# Nanobody design against a Halosimplex halobacterial output domain-containing protein

Target sequence: MNHQTDADATEAYEVELDSVDADSPSVAVIRTVAALTDTPLDSLDYIGETVDPDALDAILASGDDGGCRVTFRYEGYVVEVVGTERLRLRPAAHRSVDAARD

Starting nanobody (both chains are numbered sequentially): QVQLVESGGGLVQAGGSLRLSCAASRRLPNVFHMAWFRQAPGKEREFVAKIRWSDGSTTYGDSVKGRFTISRDNAEYLVYLQMDSLKPEDTAVYYCAAGFNRYSGSDPDEYDYWGQGTQVTVSS

Modelled complex:
């Protein structure tokens, strides 16, 4: 359950990839999630269960100037990676047919 | 939180062999490389060997190639360093390291987790 006090569920964390101490987009995702959640790197789920980290890095490296972007879920976030430029993470929307929070 | 624990160090005569082990205290599912480094007194940390966790491919420092073998046990999250034909120049503290970076090469700054080290002493 999100504890956002505002009704806008689009609060997103955005960072330039070159500002993350990582040598690839997949590693940048892992390190950024660890920092956002104050979680040790060794406690995060394997990213390969949602996206192949080798394939992700290869696809993004093949694009130019943000022409390639990839979106996936990881650790409760919707993650969007835009080329080798930007990383955006927002909490995954709670999807409930019970309308407990609609 | 995770600790890397090296074992198997000790004193050995030149020409002899030792096998070092490194065990992680918990699973490291996003780790891409495991490596051994060593540091002799008065020297900087030197790359010894690394293994890519996903496919087991290995890389060695020039000074140990042909004499040392890095290997792993996937079921136990263990990494080994078999050291054969040991020389007095191999005397050092040996460190296990784990890295999340894709290009974890010979630079110690590219590794995220380190063990406390185990002493290897090779007498002539």
């Amino acid at each position: 359950m999100n504890h956002q006090t505002d009704a806008d569920a689009t609060e997103a964390y955005e960072v330039e990839l070159d500002s993350v101490d990582a040598d690839s987009p997949s590693v940048a995702v892992i390190r950024t999630v660890a920092a956002l959640t104050d979680t040790p790197l060794d406690s995060l789920d394997y990213i390969g269960e949602t996206v192949d980290p080798d394939a992700l890095d290869a696809i993004l490296a093949s694009g130019d100037d943000g022409g390639c972007r990839v979106t996936f879920r990881y650790e409760g976030y919707v993650v969007e990676v835009v080329g080798t430029e930007r990383l955006r993470l927002r909490p995954a929307a709670h999807r409930s047919v019970d309308a407990a929070r609609d | 939180q995770v600790q890397l624990v090296e074992s198997g160090g000790g004193l050995v005569q030149a020409g002899g062999s030792l096998r070092l082990s490194c065990a992680a205290s918990r699973r490291l599912p996003n780790v891409f490389h495991m490596a051994w480094f060593r540091q002799a007194p008065g020297k900087e940390r030197e790359f010894v060997a690394k293994i890519r966790w996903s496919d087991g491919s290995t890389t060695y420092g020039d000074s140990v190639k042909g004499r040392f073998t890095i290997s792993r046990d996937n079921a136990e999250y263990l990494v080994y360093l078999q050291m054969d034909s040991l020389k007095p120049e191999d005397t050092a503290v040996y460190y296990c390291a784990a890295g999340f970076n894709r290009y974890s090469g010979s630079d110690p700054d590219e590794y995220d987790y380190w063990g406390q080290g185990t002493q290897v002493t090779v007498s002539s």

All structures and binding effects here come from computer modelling, not measurement.

## Asn30→Leu/Phe100→Leu

What happens with leucine at position 30 in CDR1 and position 100 in CDR3? The pair is predicted to weaken binding. The binder's Asn30 hydrogen-bonds to the target's Tyr74 and the backbone of Asp45 and Ile47. Leucine's side chain cannot make these bonds and lies against the target's Ser26, Val27, Ile30 and Pro53 instead. Leu100 keeps the contact with target Leu41, but the binder's Arg26 loses its salt bridge to target Asp42. The extra nonpolar contact may not repay the lost polar bonds.

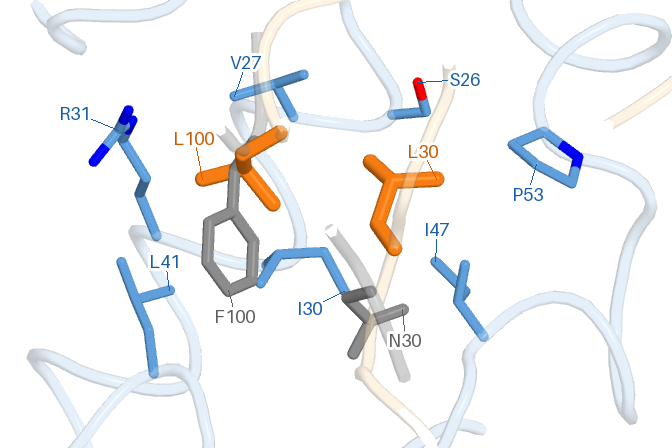
Asn30→Leu/Phe100→Leu near the target's Ile30, Leu41 and Ile47, with old side chains gray, new ones orange and target residues blue. These views use one predicted model apiece and draw its polar contacts as dashes; the text counts only contacts that most of the models share.

## Asn101→Glu/Arg102→Tyr

How does CDR3 fare with glutamate at 101 and tyrosine at 102? The modelled interaction gets much weaker, with no reliable pose. In the working design, Asn101 hydrogen-bonds to the target's Arg31, and Arg102 forms salt bridges with the target's Asp54 and Asp57. The changes remove a positive charge and add a negative one beside an acidic surface, which plausibly explains the loss.

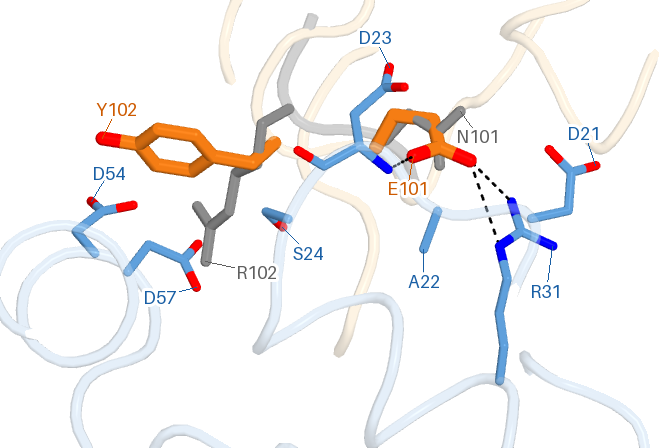
Asn101→Glu/Arg102→Tyr with the target's Asp23, Arg31, Asp54 and Asp57.

## Pro29→Leu/Arg102→Phe

What about leucine at 29 in CDR1 with phenylalanine at 102? This variant is predicted to bind far worse, and the model cannot place it with confidence. The binder's Pro29 normally rests on Tyr46 in a target loop. Leucine is still nonpolar, though less rigid, whereas phenylalanine cannot replace arginine's salt bridges. The lost charge is the likelier cause, but neither change is tested alone.

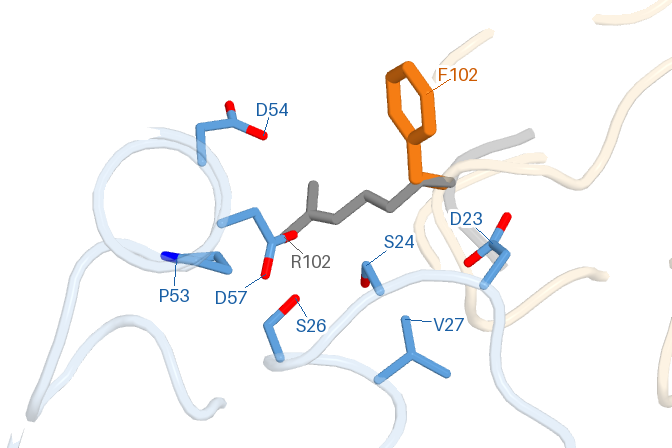
Arg102→Phe overlaid on the earlier design's pose, near the target's Asp23, Asp54 and Asp57.

## Arg52→Tyr/Asn101→Tyr

What do tyrosines do at 52 in CDR2 and 101 in CDR3? They give a predicted loss. The binder's Arg52 pairs with target Asp54, while Tyr52 finds no lasting partner. Tyr101 hydrogen-bonds to target Asp21 and leans on Arg31, but gives up asparagine's hydrogen bond to that arginine. The binder's Leu28 also leaves target Asp42. These losses seem to outweigh the new contacts.

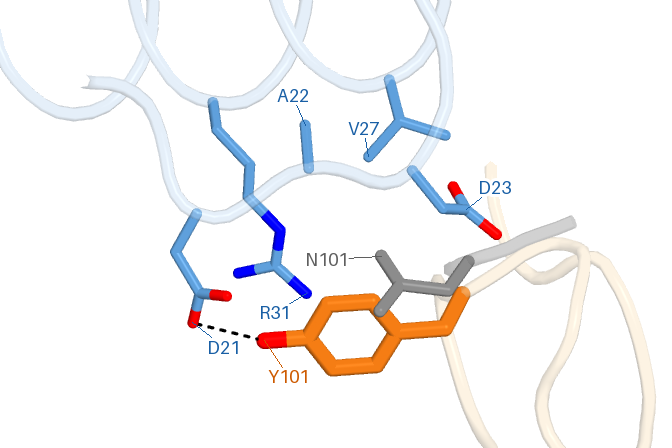
Asn101→Tyr beside the target's Asp21, Asp23 and Arg31.

## Leu28→Asn/Phe100→Pro

How do asparagine at 28 in CDR1 and proline at 100 affect the design? By the model, it is much less likely to bind, and its position is uncertain. The binder's Leu28 and Phe100 ordinarily sit against the target's neighbouring Asp42 and Leu41, respectively. Both changes reduce the nonpolar surface available there, and proline may also bend CDR3 out of shape.

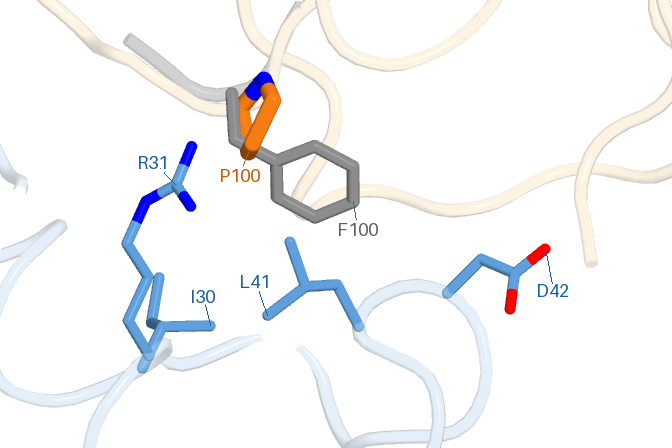
Phe100→Pro near the target's Ile30, Leu41 and Asp42.

## Val31→Ala/Gly56→Arg

What follows from alanine at 31 in CDR1 and arginine at 56 in CDR2? The pair is predicted to strengthen binding and becomes the working design. Neither position touches the target consistently, before or after. Elsewhere, the binder's Arg26 gains a hydrogen bond to target Ser43, and its Phe32 settles against target Val27. The effect looks indirect: alanine might let CDR1 seat differently, or the added positive charge might suit this acidic target.

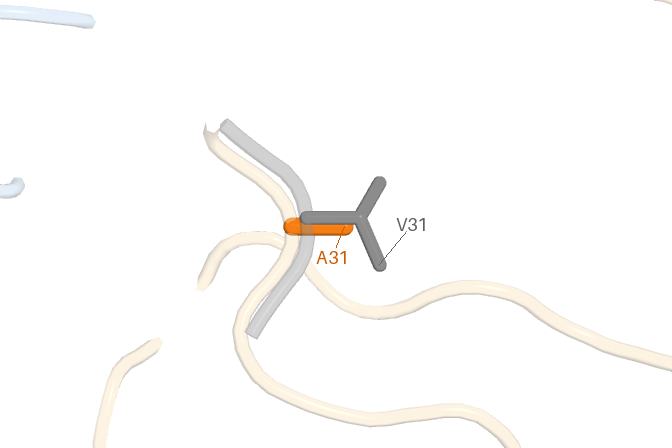
Val31→Ala, with no target residue near enough to draw.

## Phe32→Tyr/Trp53→Ile

What is the effect of tyrosine at 32 in CDR1 and isoleucine at 53 in CDR2? The modelled interaction gets stronger, so both changes join the working design. Phe32 lay against the target's Val27 and Pro53, while Tyr32 only grazes those residues and Ser26. Binder position 53 has no stable contact either way. The binder also loses Asn30's hydrogen bond to target Tyr74 and Arg52's salt bridge to target Asp54. The contacts do not explain this gain.

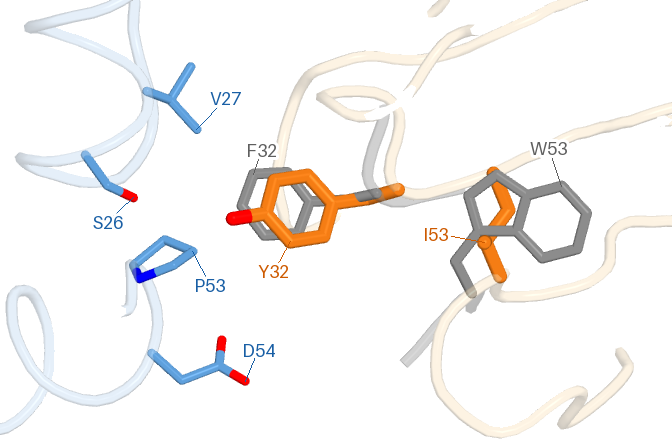
Phe32→Tyr/Trp53→Ile with the target's Ser26, Val27, Pro53 and Asp54.

## Pro29→Met/Arg102→His

How do methionine at 29 and histidine at 102 compare with the present residues? The result is a large predicted loss, without a trustworthy pose. Methionine is more flexible than the proline resting on target Tyr46. Histidine is shorter than arginine and mostly uncharged at neutral pH, so it is probably a poor partner for the target's Asp54 and Asp57.

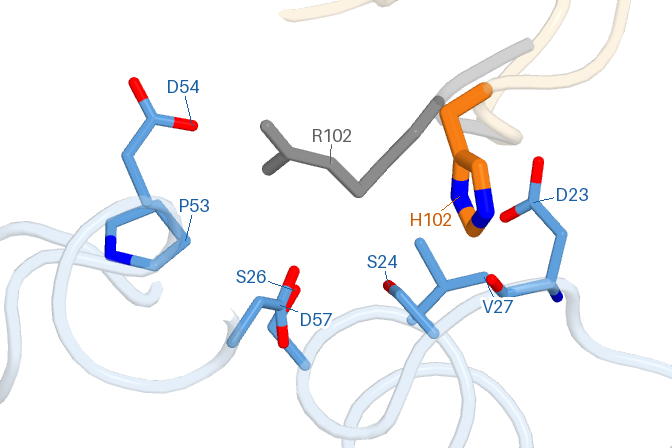
Arg102→His superimposed on the earlier design's pose, with the target's Ser24, Asp54 and Asp57.

## Tyr32→Phe/Tyr103→Arg

What if position 32 returns to phenylalanine while 103 in CDR3 becomes arginine? Binding is predicted to weaken sharply. Phe32 again meets target Val27. Arg103 keeps tyrosine's backbone hydrogen bond and packing with target Asp23 and adds a salt bridge to target Asp21, while the binder's Phe100 loses touch with target Asp42. These contacts hardly account for so large a drop, and a new salt bridge evidently does not guarantee a gain.

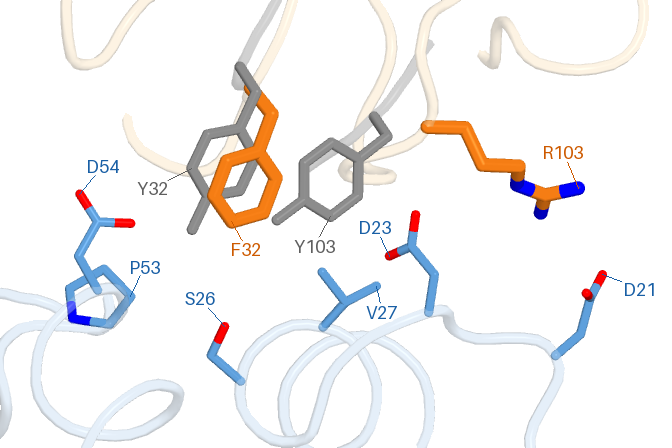
Tyr32→Phe/Tyr103→Arg with the target's Asp21, Asp23 and Val27.

## Leu28→Phe/Asn30→Arg

How does CDR1 respond to phenylalanine at 28 and arginine at 30? The design is predicted to bind much worse, and no dependable placement emerges. Both side chains are larger than those they replace. Asn30 fits against the target's Ile30 and Tyr46 while bonding to the nearby backbone, an arrangement that long arginine probably cannot copy. Phenylalanine may also fit less well than leucine beside target Asp42.

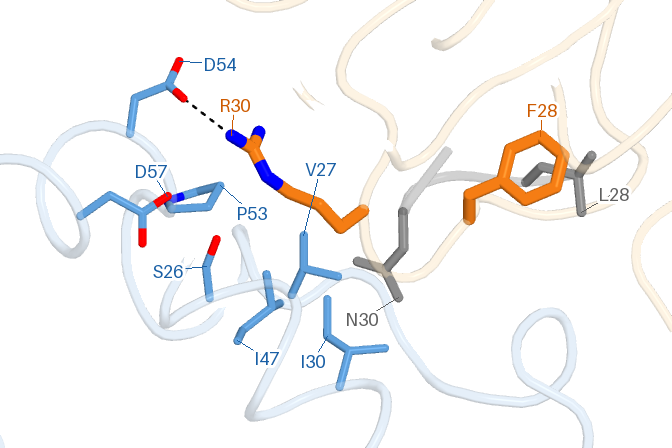
Leu28→Phe/Asn30→Arg near the target's Val27, Ile30 and Ile47.

## Asn30→Ser/Asn101→Thr

What happens when serine and threonine replace the asparagines at 30 and 101? The variant is far less likely to bind, by the model, and its pose is unresolved. Both replacements are polar, but a hydroxyl has less reach than asparagine's amide. They may fall short of the target's Asp45 and Ile47 backbone and its Arg31, respectively.

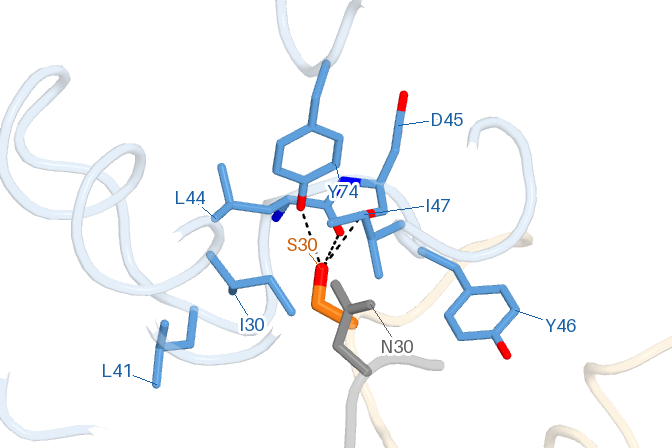
Asn30→Ser beside the target's Asp45, Tyr46 and Ile47.

## Pro29→Leu/Tyr113→Ser

What does leucine at 29 do alongside serine at 113 in CDR3? Together they are predicted to weaken binding greatly. Leu29 preserves the contact with target Tyr46. Ser113 still hydrogen-bonds to target Asp42, but loses tyrosine's packing on Leu41 and Asp42 and its bonds to their backbone. The binder's Arg26 loses its salt bridge to that aspartate too. This points toward the missing ring, without clearing Leu29.

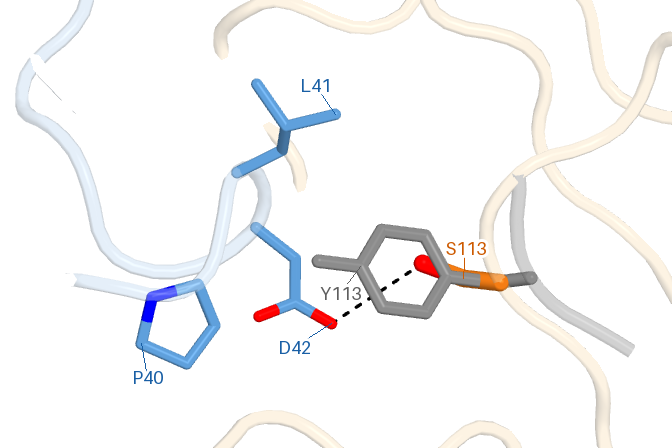
Pro29 aside, Tyr113→Ser is shown with the target's Pro40, Leu41 and Asp42.

## Arg102→Leu/Asp112→Thr

How does CDR3 do with leucine at 102 and threonine at 112? The modelled interaction weakens greatly, leaving no convincing pose. The binder's Arg102 pairs with target Asp54 and Asp57, and its Asp112 pairs with target Arg31. Neutral replacements can form none of these salt bridges, which suggests that matching the target's local charges matters.

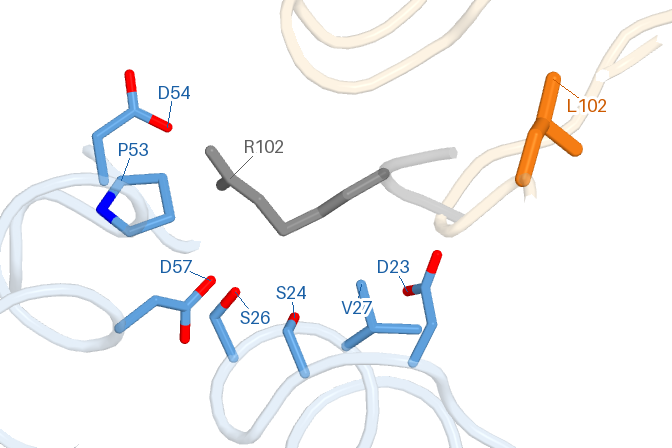
Arg102→Leu laid over the earlier design's pose, near the target's Asp23, Asp54 and Asp57.

## Tyr103→Phe/Tyr113→Asp

What comes of changing two CDR3 tyrosines, 103 to phenylalanine and 113 to aspartate? The predicted loss is large, and the model is unsure where the binder sits. Phe103 keeps a ring and could in principle retain the backbone bond to target Asp23. Asp113 removes a ring and brings negative charge toward target Asp42, making it the more obvious suspect.

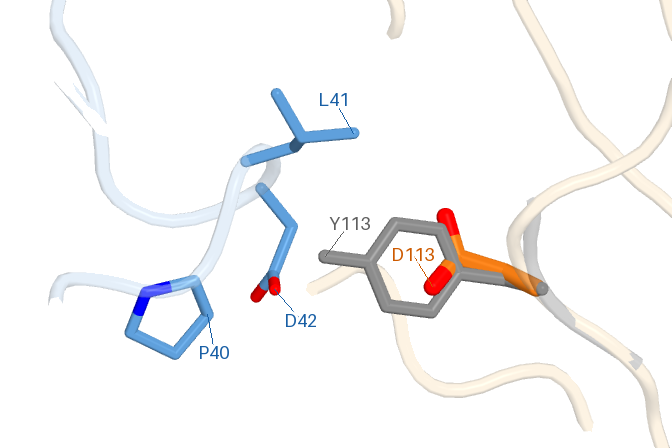
Tyr113→Asp placed on the earlier design's pose, beside the target's Pro40, Leu41 and Asp42.

## Leu28→Val/Asp112→Gln

How do valine at 28 and glutamine at 112 perform? The pair is predicted to bind far worse. The shorter Val28 only brushes target Asp42. Gln112 still touches target Leu41 but loses the salt bridge to Arg31, and the binder's Tyr113 no longer packs against that leucine. New hydrogen bonds from the binder's Asn30 and Tyr32 to the target's Tyr74 and Ser26, respectively, apparently do not compensate.

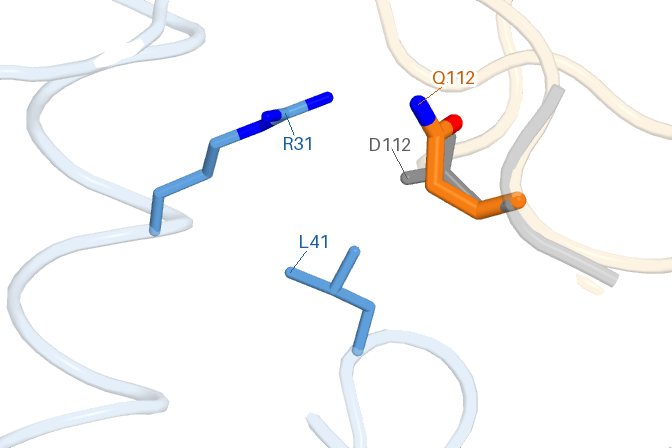
Asp112→Gln with the target's Arg31 and Leu41.

## Arg26→Lys/Tyr113→Phe

What about lysine at 26 in CDR1 with phenylalanine at 113? Predicted binding is essentially unchanged, and the working design stays as it is. Lys26 keeps the salt bridge to target Asp42 and the hydrogen bond to Ser43, adding packing and a backbone bond with Asp42. Phe113 loses tyrosine's hydrogen bonds but still covers target Leu41 and Asp42. The ring seems to matter more than its hydroxyl, though lysine's new contacts could mask a cost.

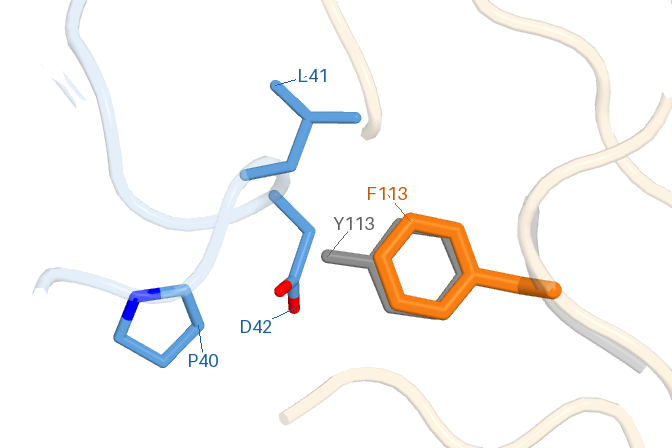
Tyr113→Phe beside the target's Pro40, Leu41 and Asp42.

## Ala31→Val/Ile53→Thr

What if valine returns to 31 while 53 becomes threonine? By the model, the design is less likely to bind. Neither binder position holds a contact with the target in either form, so the contacts offer no explanation. Alanine or isoleucine may help shape its loop, but the paired changes leave open which matters.

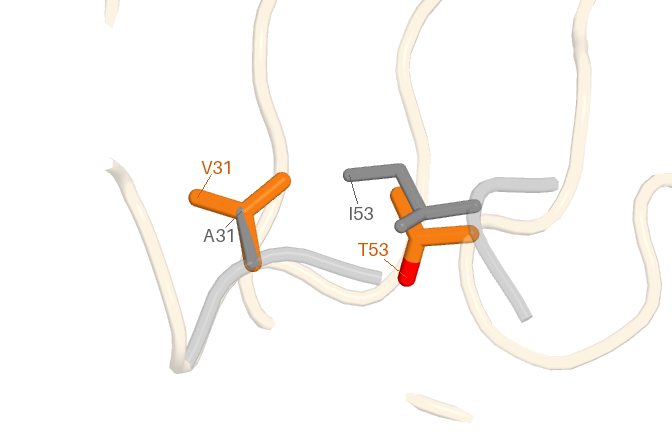
Ala31→Val/Ile53→Thr, with no target residue close enough to show.

## Asp112→Arg/Tyr113→Glu

How does the end of CDR3 fare with arginine at 112 and glutamate at 113? The modelled interaction becomes far weaker, and no pose is credible. In the working design's arrangement, Arg112 would face target Arg31 and Glu113 would face target Asp42. Like charges would replace a salt bridge and an aromatic contact, so repulsion is a plausible cause.

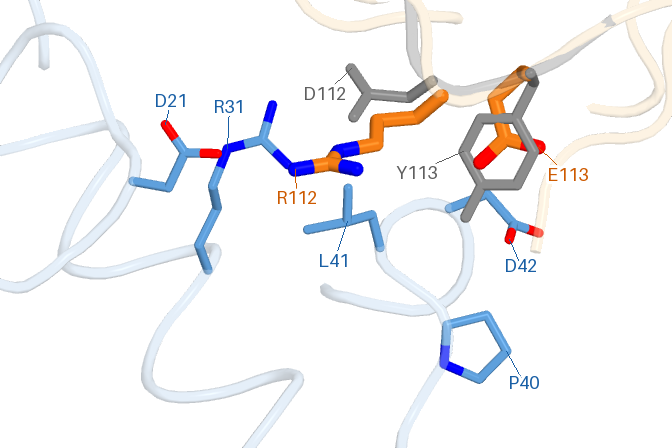
Asp112→Arg/Tyr113→Glu overlaid on the earlier design's pose, with the target's Arg31, Leu41 and Asp42.

## The final design

The best design carries Val31→Ala/Phe32→Tyr/Trp53→Ile/Gly56→Arg. It is predicted to bind far better than the start, with moderate confidence in the modelled interface.

Final sequence: QVQLVESGGGLVQAGGSLRLSCAASRRLPNAYHMAWFRQAPGKEREFVAKIRISDRSTTYGDSVKGRFTISRDNAEYLVYLQMDSLKPEDTAVYYCAAGFNRYSGSDPDEYDYWGQGTQVTVSS

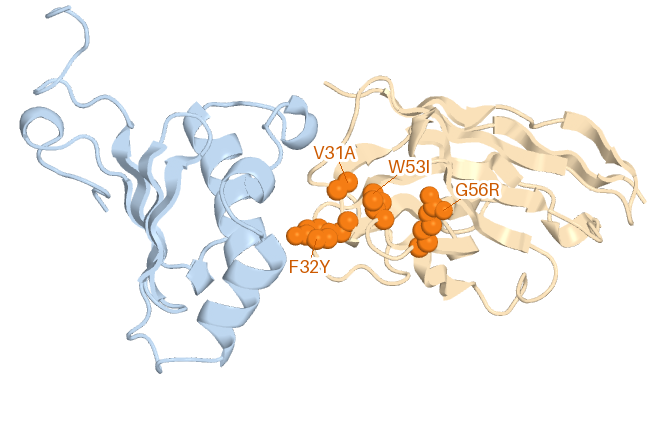
The final complex, with the target pale blue, the binder pale orange and side chains that differ from the start as orange spheres.

## What this target wants from a binder

The predictions favor keeping the main contacts of CDR1 and CDR3. Because changes came in pairs, each preference below is an inference.

In CDR3, they favor Arg102 against the target's Asp54 and Asp57; every variant replacing it shows a large predicted loss. The target's Arg31 is best matched by the binder's acidic Asp112 and the amide of Asn101. Binder residues 101 to 103 also contact target Asp23, with tyrosine preferred at 103.

Around the target's Leu41 and Asp42, the predictions favor aromatic rings at binder positions 100 and 113, leucine at 28 and a positive charge at 26, with framework Val2 also touching Asp42. Lys26 and Phe113 are tolerated together. At the target's Asp45 to Ile47 loop, the binder's Pro29 supplies packing and Asn30 supplies hydrogen bonds to the backbone.

The predictions argue against neutralizing binder positions 102 or 112, placing acid near target Asp42, dropping the ring at 113, or replacing Asn30, even with another small polar residue. The predicted gains come instead from the margins, where the binder's Ala31, Tyr32, Ile53 and Arg56 make little or no direct contact.